The target is antibiotic biosynthesis monooxygenase from Actinomycetes.

Target sequence: MTVIYRVDKFVVPEQARDQFWTNVRWTHSVLRSQPGFLDDVLLEKQSGPGRFNIVTIVRWSSTDDLTAAGTAVEKAHHAAAFQPAEFFRSAGIEADLGNYIAAQP

Starting nanobody (VHH), numbered sequentially along the chain: QVQLQESGGGLVQAGGSLRLSCAASGTTFSIDDAGWYRQAPGKEREFVATILDDDVTPYADSVKGRFTISRDNAKNTVYLQMNSLKPEDTAVYYCAVYIKALDRRTYWGQGTQVTVSS

Modelled complex:
């Protein structure tokens, strides 16, 4: 099976960091409960000139499992009246989202 | 081997209260995050409440003000206090716990039935 890497990159302003991490930890608690979840890694930039200061990575056993997990997160967010796009906009958070596979150069 | 045992469910009249418990056994490691989900007949399982390792507690809007999630880390136990119960709260309730130190996986209980009569 081809492992799928969901890689989310963020620019998170300092004043939004605590609330951002709270929402990420909650979202990842839902992801960890889903079929096909392999592991997750939550990263803060230690150094370097790149503009993203937070990166989250989740590995999935299949694209179908990733898609189903996304639906489960959307349901949990909706049930709690949490709107991630609105939160990002109001907090000044930028996001770059993508699904990747291991390269074989 | 980690095992979760839910208890505290049952039949209750509308307006009543129940307290669900979810005790983790088979490990000495502390619970990091925990949550409750429920599944009514013919419906998909839905999020009810989470307690994070810093005790932040997101709730589904349908239960805010009526349900309280809590935990006792000394007993490795998670609770859901359910007040002002409604017939639409009828479901099987499942607990889920995440133990980072063990194997970074979420464990699920077998579920406990809650039935709220009108």
């Amino acid at each position: 099976m081809t492992v799928i890497y969901r890689v989310d990159k963020f620019v998170v302003p300092e004043q939004a960091r605590d609330q951002f991490w709270t929402n990420v930890r909650w979202t990842h608690s839902v992801l960890r409960s889903q079929p096909g979840f392999l592991d997750d890694v939550l990263l803060e930039k230690q150094s370097g000139p790149g503009r993203f200061n937070i990166v989250t990575i989740v590995r999935w056993s299949s694209t179908d499992d990733l898609t189903a997990a996304g639906t489960a997160v959307e349901k949990a967010h909706h049930a709690a009246a949490f709107q991630p796009a609105e939160f990002f906009r109001s907090a000044g958070i930028e996001a770059d989202l993508g699904n990747y596979i291991a390269a074989q150069p | 081997q980690v095992q979760l045992q839910e208890s505290g469910g049952g039949l209750v009249q509308a307006g009543g209260s129940l307290r669900l418990s979810c005790a983790a056994s088979g490990t000495t490691f502390s619970i990091d995050d925990a949550g409750w989900y429920r599944q009514a007949p013919g419906k998909e399982r839905e999020f009810v409440a989470t307690i994070l390792d810093d005790d932040v507690t997101p709730y589904a809007d349908s239960v805010k003000g009526r349900f309280t999630i809590s935990r006792d880390n000394a007993k490795n136990t998670v609770y859901l206090q359910m007040n002002s119960l409604k017939p639409e709260d009828t479901a099987v309730y499942y607990c889920a716990v995440y133990i980072k130190a063990l194997d970074r996986r979420t464990y699920w209980g077998q579920g406990t039935q809650v039935t709220v009569s009108s």

All structures and binding outcomes here are predicted from models of the target and binder together, and none has been measured.

## Design 1: D54→N

Does the D54→N variant gain or lose affinity compared with the parent, meaning the best design so far?

Prediction: It loses a great deal of affinity. In the parent, here the starting nanobody, D54 of CDR2 forms a salt bridge with target R25. Asparagine is nearly the same size but has no charge, and the variant cannot be placed reliably on the target. This suggests that the negative charge is what matters, so D54 stays.

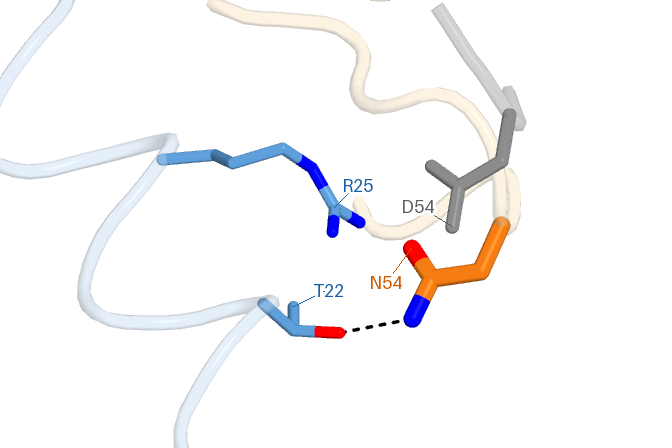
D54→N near target T22 and R25, with the old side chain in gray, the new one in orange and target residues in blue. Only one of the repeated predictions is pictured each time, with dashes for its possible hydrogen bonds; some don't hold up in repeat predictions, and the text doesn't count them.

## Design 2: L52→I

Would dropping L52→I from the panel mean missing a better binder?

Prediction: No, binding is expected to decline. L52 in CDR2 rests against target R25 and W26, and isoleucine touches both as well, but the salt bridge from binder D54 to R25 disappears. Isoleucine branches closer to the backbone, which may shift the loop enough to break that pairing.

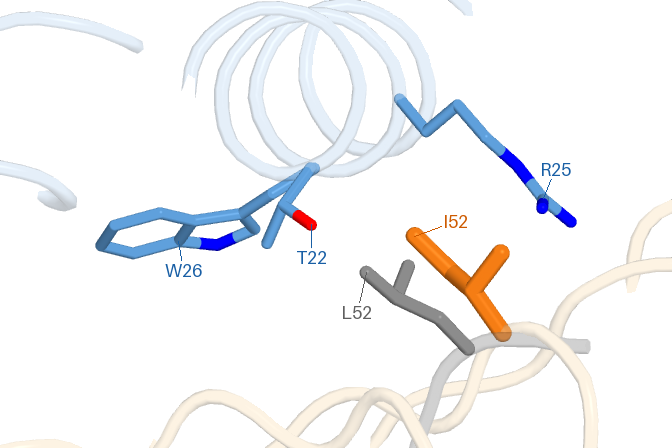
L52→I beside target T22, R25 and W26.

## Design 3: L52→K

Is there any binding benefit from L52→K?

Prediction: None; it is a severe liability in the model. Leucine offers a nonpolar surface to target W26 and R25, whereas the lysine variant has no dependable binding geometry. A positive charge next to R25 is probably unwelcome. Taken with the isoleucine result, this points to a site suited to both the shape and the hydrophobicity of leucine.

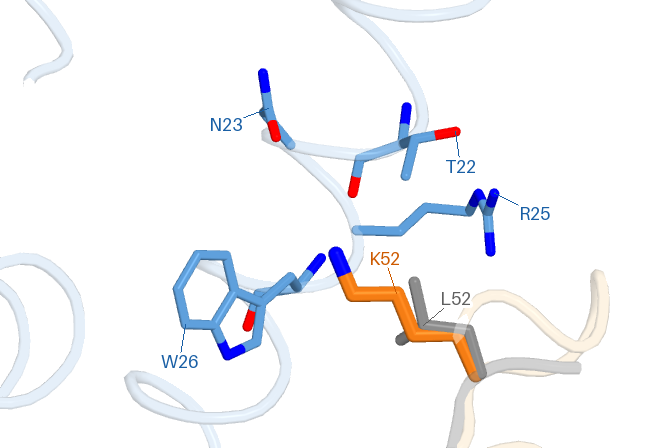
L52→K laid onto the parent's pose, with target T22, N23, R25 and W26.

## Design 4: V56→Q

If you tried V56→Q in the binder, what outcome would you anticipate?

Prediction: A large decline in computed binding. V56 in CDR2 lies against target T22, a natural match of two short, branched side chains. With glutamine, the arrangement of the complex becomes uncertain. A longer, polar side chain may be unable to reproduce this compact contact.

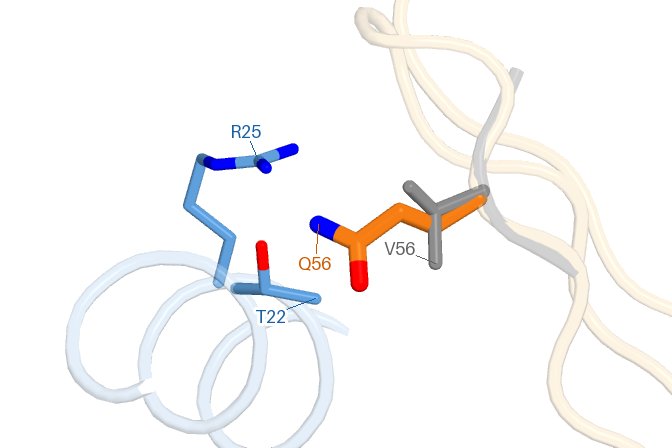
V56→Q overlaid on the parent's pose, near target T22 and R25.

## Design 5: D53→W

Might the D53→W variant bind the target more poorly?

Prediction: No, binding should be similar. D53 in CDR2 forms a salt bridge with target R25, and tryptophan instead leans against that arginine. Aromatic rings often pair well with arginine, so the new contact may make up for the lost one. A tie does not replace the parent, and D53 is retained.

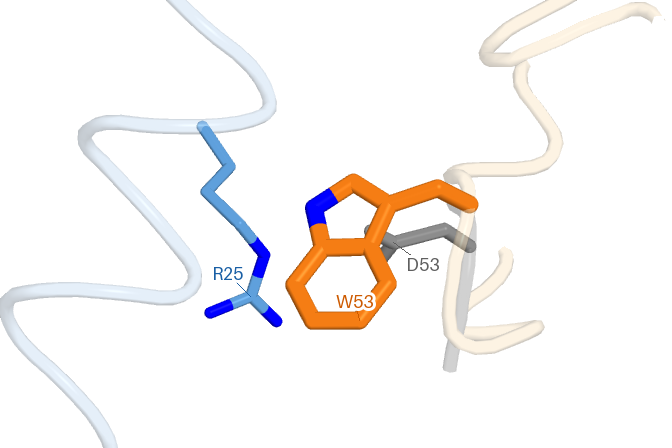
D53→W next to target R25.

## Design 6: T50→L

Does T50→L raise or lower affinity relative to the parent?

Prediction: It lowers modelled affinity sharply. T50 in CDR2 sits against target W26, and the leucine variant yields no convincing complex. Leucine is generally a good partner for tryptophan, but it is larger than threonine and lacks the hydroxyl. There may simply be too little room beside the ring.

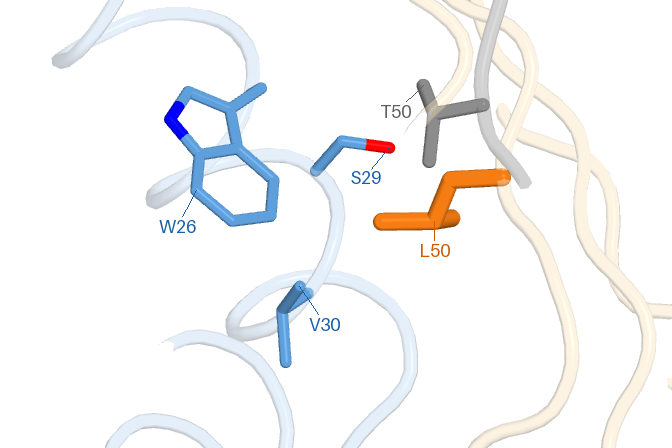
T50→L with target W26, S29 and V30.

## Design 7: T106→H

If T106→H were left out, would a better binder be overlooked?

Prediction: No, expected binding falls steeply. T106 in CDR3 nestles against R32 and S33 on a target helix. With histidine there, the model cannot position the binder with confidence. One plausible reading is that the ring is too bulky for a place where the two chains approach closely.

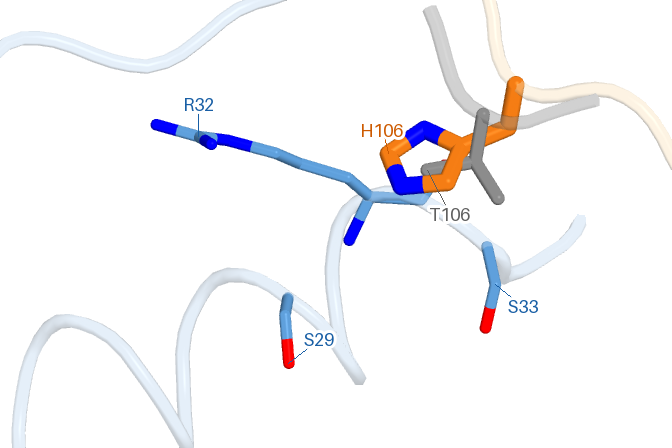
T106→H beside target S29, R32 and S33.

## Design 8: R104→I

Does R104→I offer any advantage for binding?

Prediction: None; it carries a heavy predicted penalty. R104 in CDR3 only grazes target F37 and D40, yet replacing it leaves no trustworthy bound arrangement. Such light contacts do not explain so large a loss, although attraction between the arginine and the acidic target residues D39 and D40 may contribute.

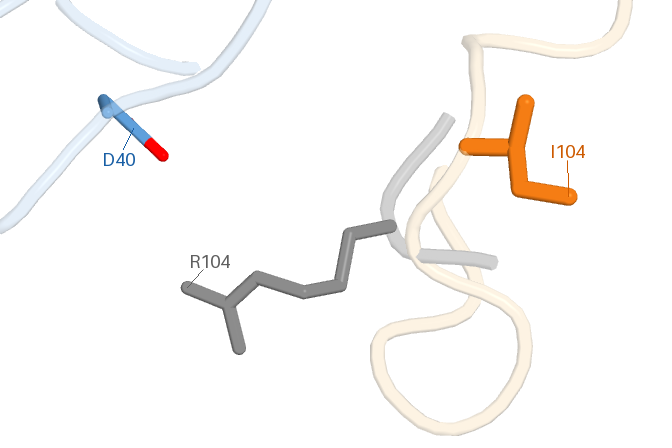
R104→I superimposed on the parent's pose, near target D40.

## Design 9: P58→K

What would you expect P58→K to do to binding?

Prediction: An improvement in modelled binding. P58 in CDR2 contacts target W26. Lysine preserves that contact and adds a hydrogen bond to target N23, while binder R104 gains one to the backbone of target D40. Lysine seems to suit the site because its hydrocarbon stem can lie along the ring while its amino group reaches a polar partner. This design becomes the parent.

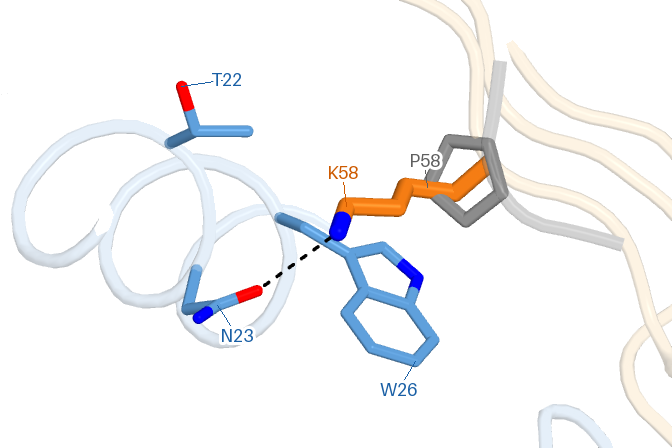
P58→K among target T22, N23 and W26.

## Design 10: A101→R

Should we expect weaker binding from A101→R?

Prediction: No, computed binding is about the same. Neither alanine nor arginine at this CDR3 position makes a lasting contact with the target. The hydrogen bond from binder R104 to the backbone of target D40 is lost without evident cost, which suggests that it contributes little. The parent keeps A101.

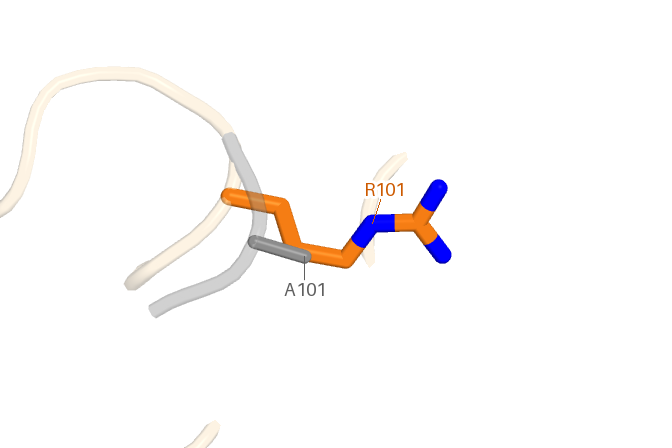
A101→R, with no target residue close enough to draw.

## Design 11: Y98→F

Compared with the parent, does Y98→F gain or lose affinity?

Prediction: Neither; predicted affinity is conserved. Y98 in CDR3 lies against target R32, and phenylalanine does likewise, so the hydroxyl appears dispensable. Elsewhere, binder R104 gains a salt bridge with target D40 but also comes near the positive charge of R32, and these effects may offset each other. The parent is unchanged.

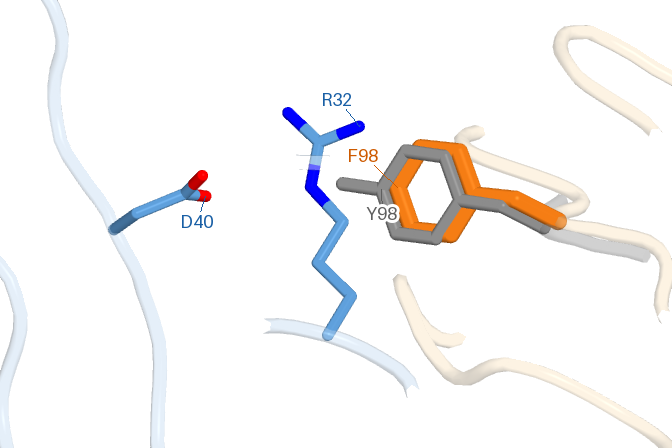
Y98→F with target R32 and D40.

## Design 12: L102→V

Would dropping L102→V mean missing a better binder?

Prediction: Yes, it is expected to bind better. Neither side chain at this CDR3 position touches the target consistently, but two neighbours gain contacts. Binder R104 settles against target D39, and binder T106 forms a backbone-to-backbone hydrogen bond with target R32. The benefit is probably indirect, with the smaller, branched valine favoring a loop shape that fits the target. V102 joins K58 in the parent.

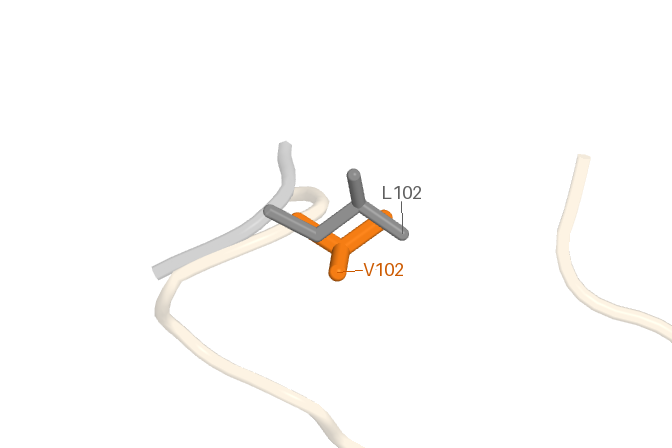
L102→V, with no target residue near enough to show.

## Design 13: Y98→H

Is anything gained in binding from Y98→H?

Prediction: No benefit and no harm are expected. Histidine maintains the contact between this CDR3 position and target R32. Tyrosine, phenylalanine and histidine differ in polarity but all present a flat ring, which may be all that the arginine requires. Y98 stays.

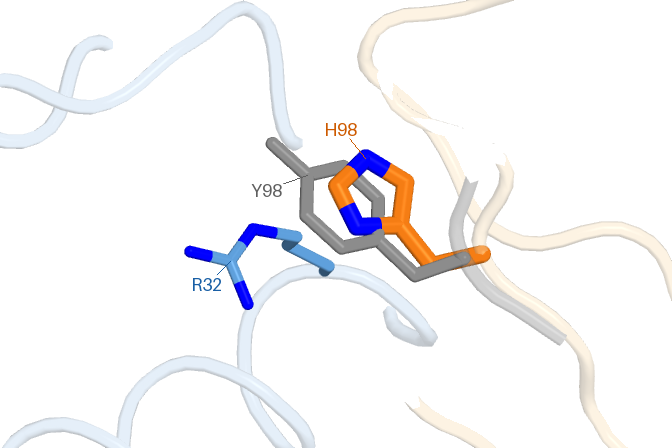
Y98→H next to target R32.

## Design 14: T106→S

If you tried T106→S, how would you expect binding to respond?

Prediction: It should improve. Serine retains the backbone hydrogen bond from CDR3 to target R32 and still fits against R32 and S33. These unchanged contacts do not account for the gain. Removing a methyl group may ease crowding against the helix, which would agree with the poor result for histidine. S106 is carried into the parent.

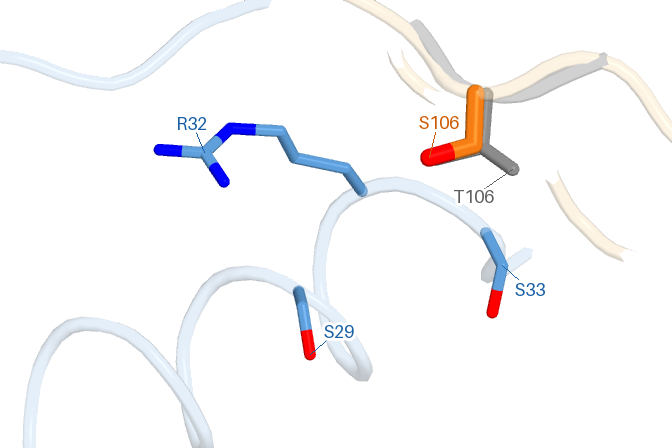
T106→S alongside target S29, R32 and S33.

## Design 15: D33→E

Might D33→E weaken binding to the target?

Prediction: No, similar binding is expected. Binder D33 in CDR1 forms a salt bridge with target R32, and glutamate preserves it. Glutamate and arginine are both flexible, so the pair can presumably absorb the extra methylene group. The parent retains D33.

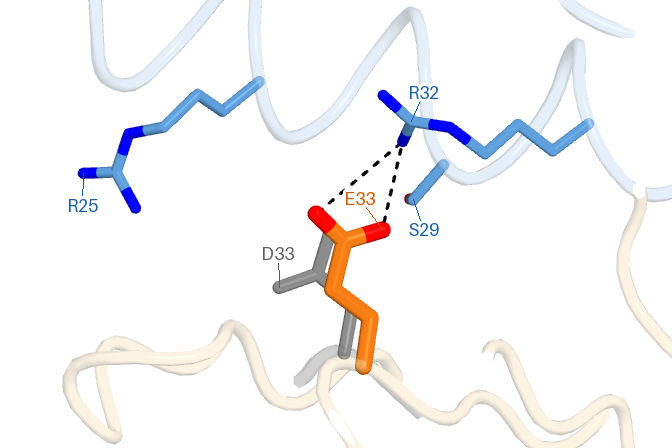
D33→E near target R25, S29 and R32.

## Design 16: Y59→R

Does affinity rise or fall with Y59→R?

Prediction: Neither; modelled affinity holds steady. Y59 in CDR2 only brushes target A80, and arginine does no more. Exchanging an aromatic side chain for a charged one probably matters little because neither engages the target closely. The substitution is not kept.

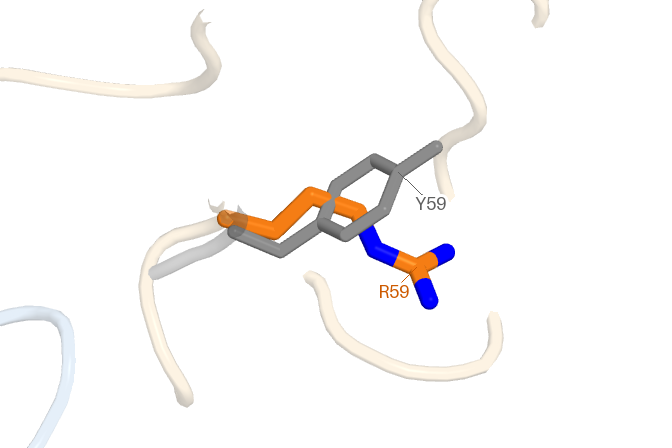
Y59→R, with no target residue within drawing range.

## Design 17: S106→F

Would leaving S106→F off the panel cost us a better binder?

Prediction: No, computed binding is far poorer. Phenylalanine still touches target R32 and S33 and also reaches S29, but the backbone hydrogen bond to R32 is gone. The ring probably holds CDR3 away from the helix. Size fits every result here: serine fares better than threonine, and both ring-bearing residues fare badly. S106 stays.

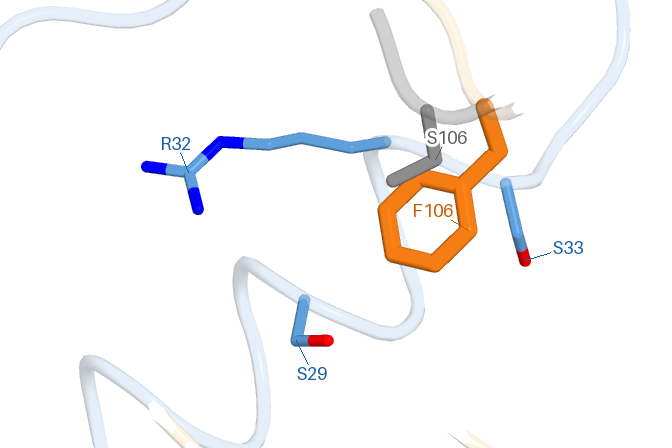
S106→F with target S29, R32 and S33.

## Design 18: R104→I

In the parent carrying K58, V102 and S106, is there any binding benefit from R104→I?

Prediction: None; it is again a major predicted liability. R104 now rests against target D39. Isoleucine keeps that contact, but binder S106 no longer fits snugly against target R32. The arginine may both complement the acidic target loop and help position CDR3, roles that a short hydrophobic side chain would fill poorly. R104 stays.

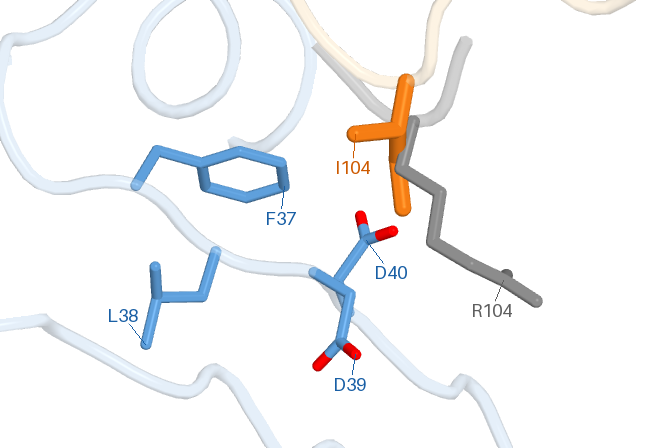
R104→I beside target F37, L38, D39 and D40.

## Design 19: D33→Y

What outcome for binding would you anticipate from D33→Y?

Prediction: A decline in modelled binding. Tyrosine at this CDR1 position gives up the salt bridge with target R32 and touches target R25 and S29 instead. Binder S106 also loses its close fit against R32. Since glutamate is tolerated, the likely cause is the missing negative charge, which the new contacts do not repay. The parent stands.

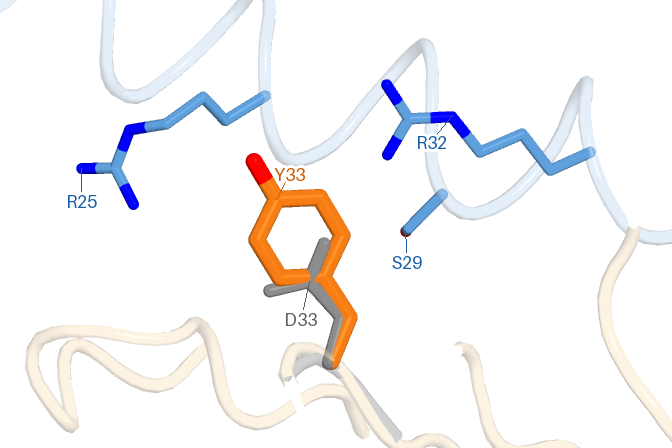
D33→Y among target R25, S29 and R32.

## The final design

The best design combines P58→K, L102→V and T106→S. It is predicted to bind far better than the starting nanobody, and its interface is modelled with confidence.

Final sequence: QVQLQESGGGLVQAGGSLRLSCAASGTTFSIDDAGWYRQAPGKEREFVATILDDDVTKYADSVKGRFTISRDNAKNTVYLQMNSLKPEDTAVYYCAVYIKAVDRRSYWGQGTQVTVSS

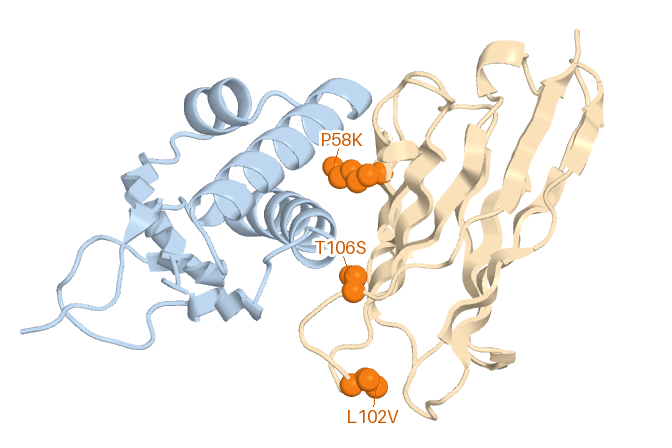
The whole final complex, with the target in pale blue, the binder in pale orange and the side chains that differ from the start as orange spheres.

## What this target wants from a binder

The predictions favor acidic side chains facing target R25 and R32. Keep binder D54 for R25, and aspartate or glutamate at binder position 33 for R32. Binder position 53 accepts aspartate or tryptophan, and position 98 accepts any of the three rings tried.

Around target T22, N23 and W26, the models prefer the close fit of binder T50, L52 and V56, with K58 adding a hydrogen bond. In CDR3 they favor a small serine at 106, arginine at 104 near target D39, and valine at 102, which appears to act indirectly.

The binder's framework also contacts the target, although these positions are untested: E44 pairs with target K75, F47 meets target W26 and A76, A60 and D61 meet target A79, and W108 meets target S33. Binder R105 in CDR3, which lies against target F37, is likewise untested.

The predictions argue against removing the charge at binder positions 33, 54 or 104, placing larger side chains at 50, 56 or 106, and exchanging L52 for isoleucine or lysine.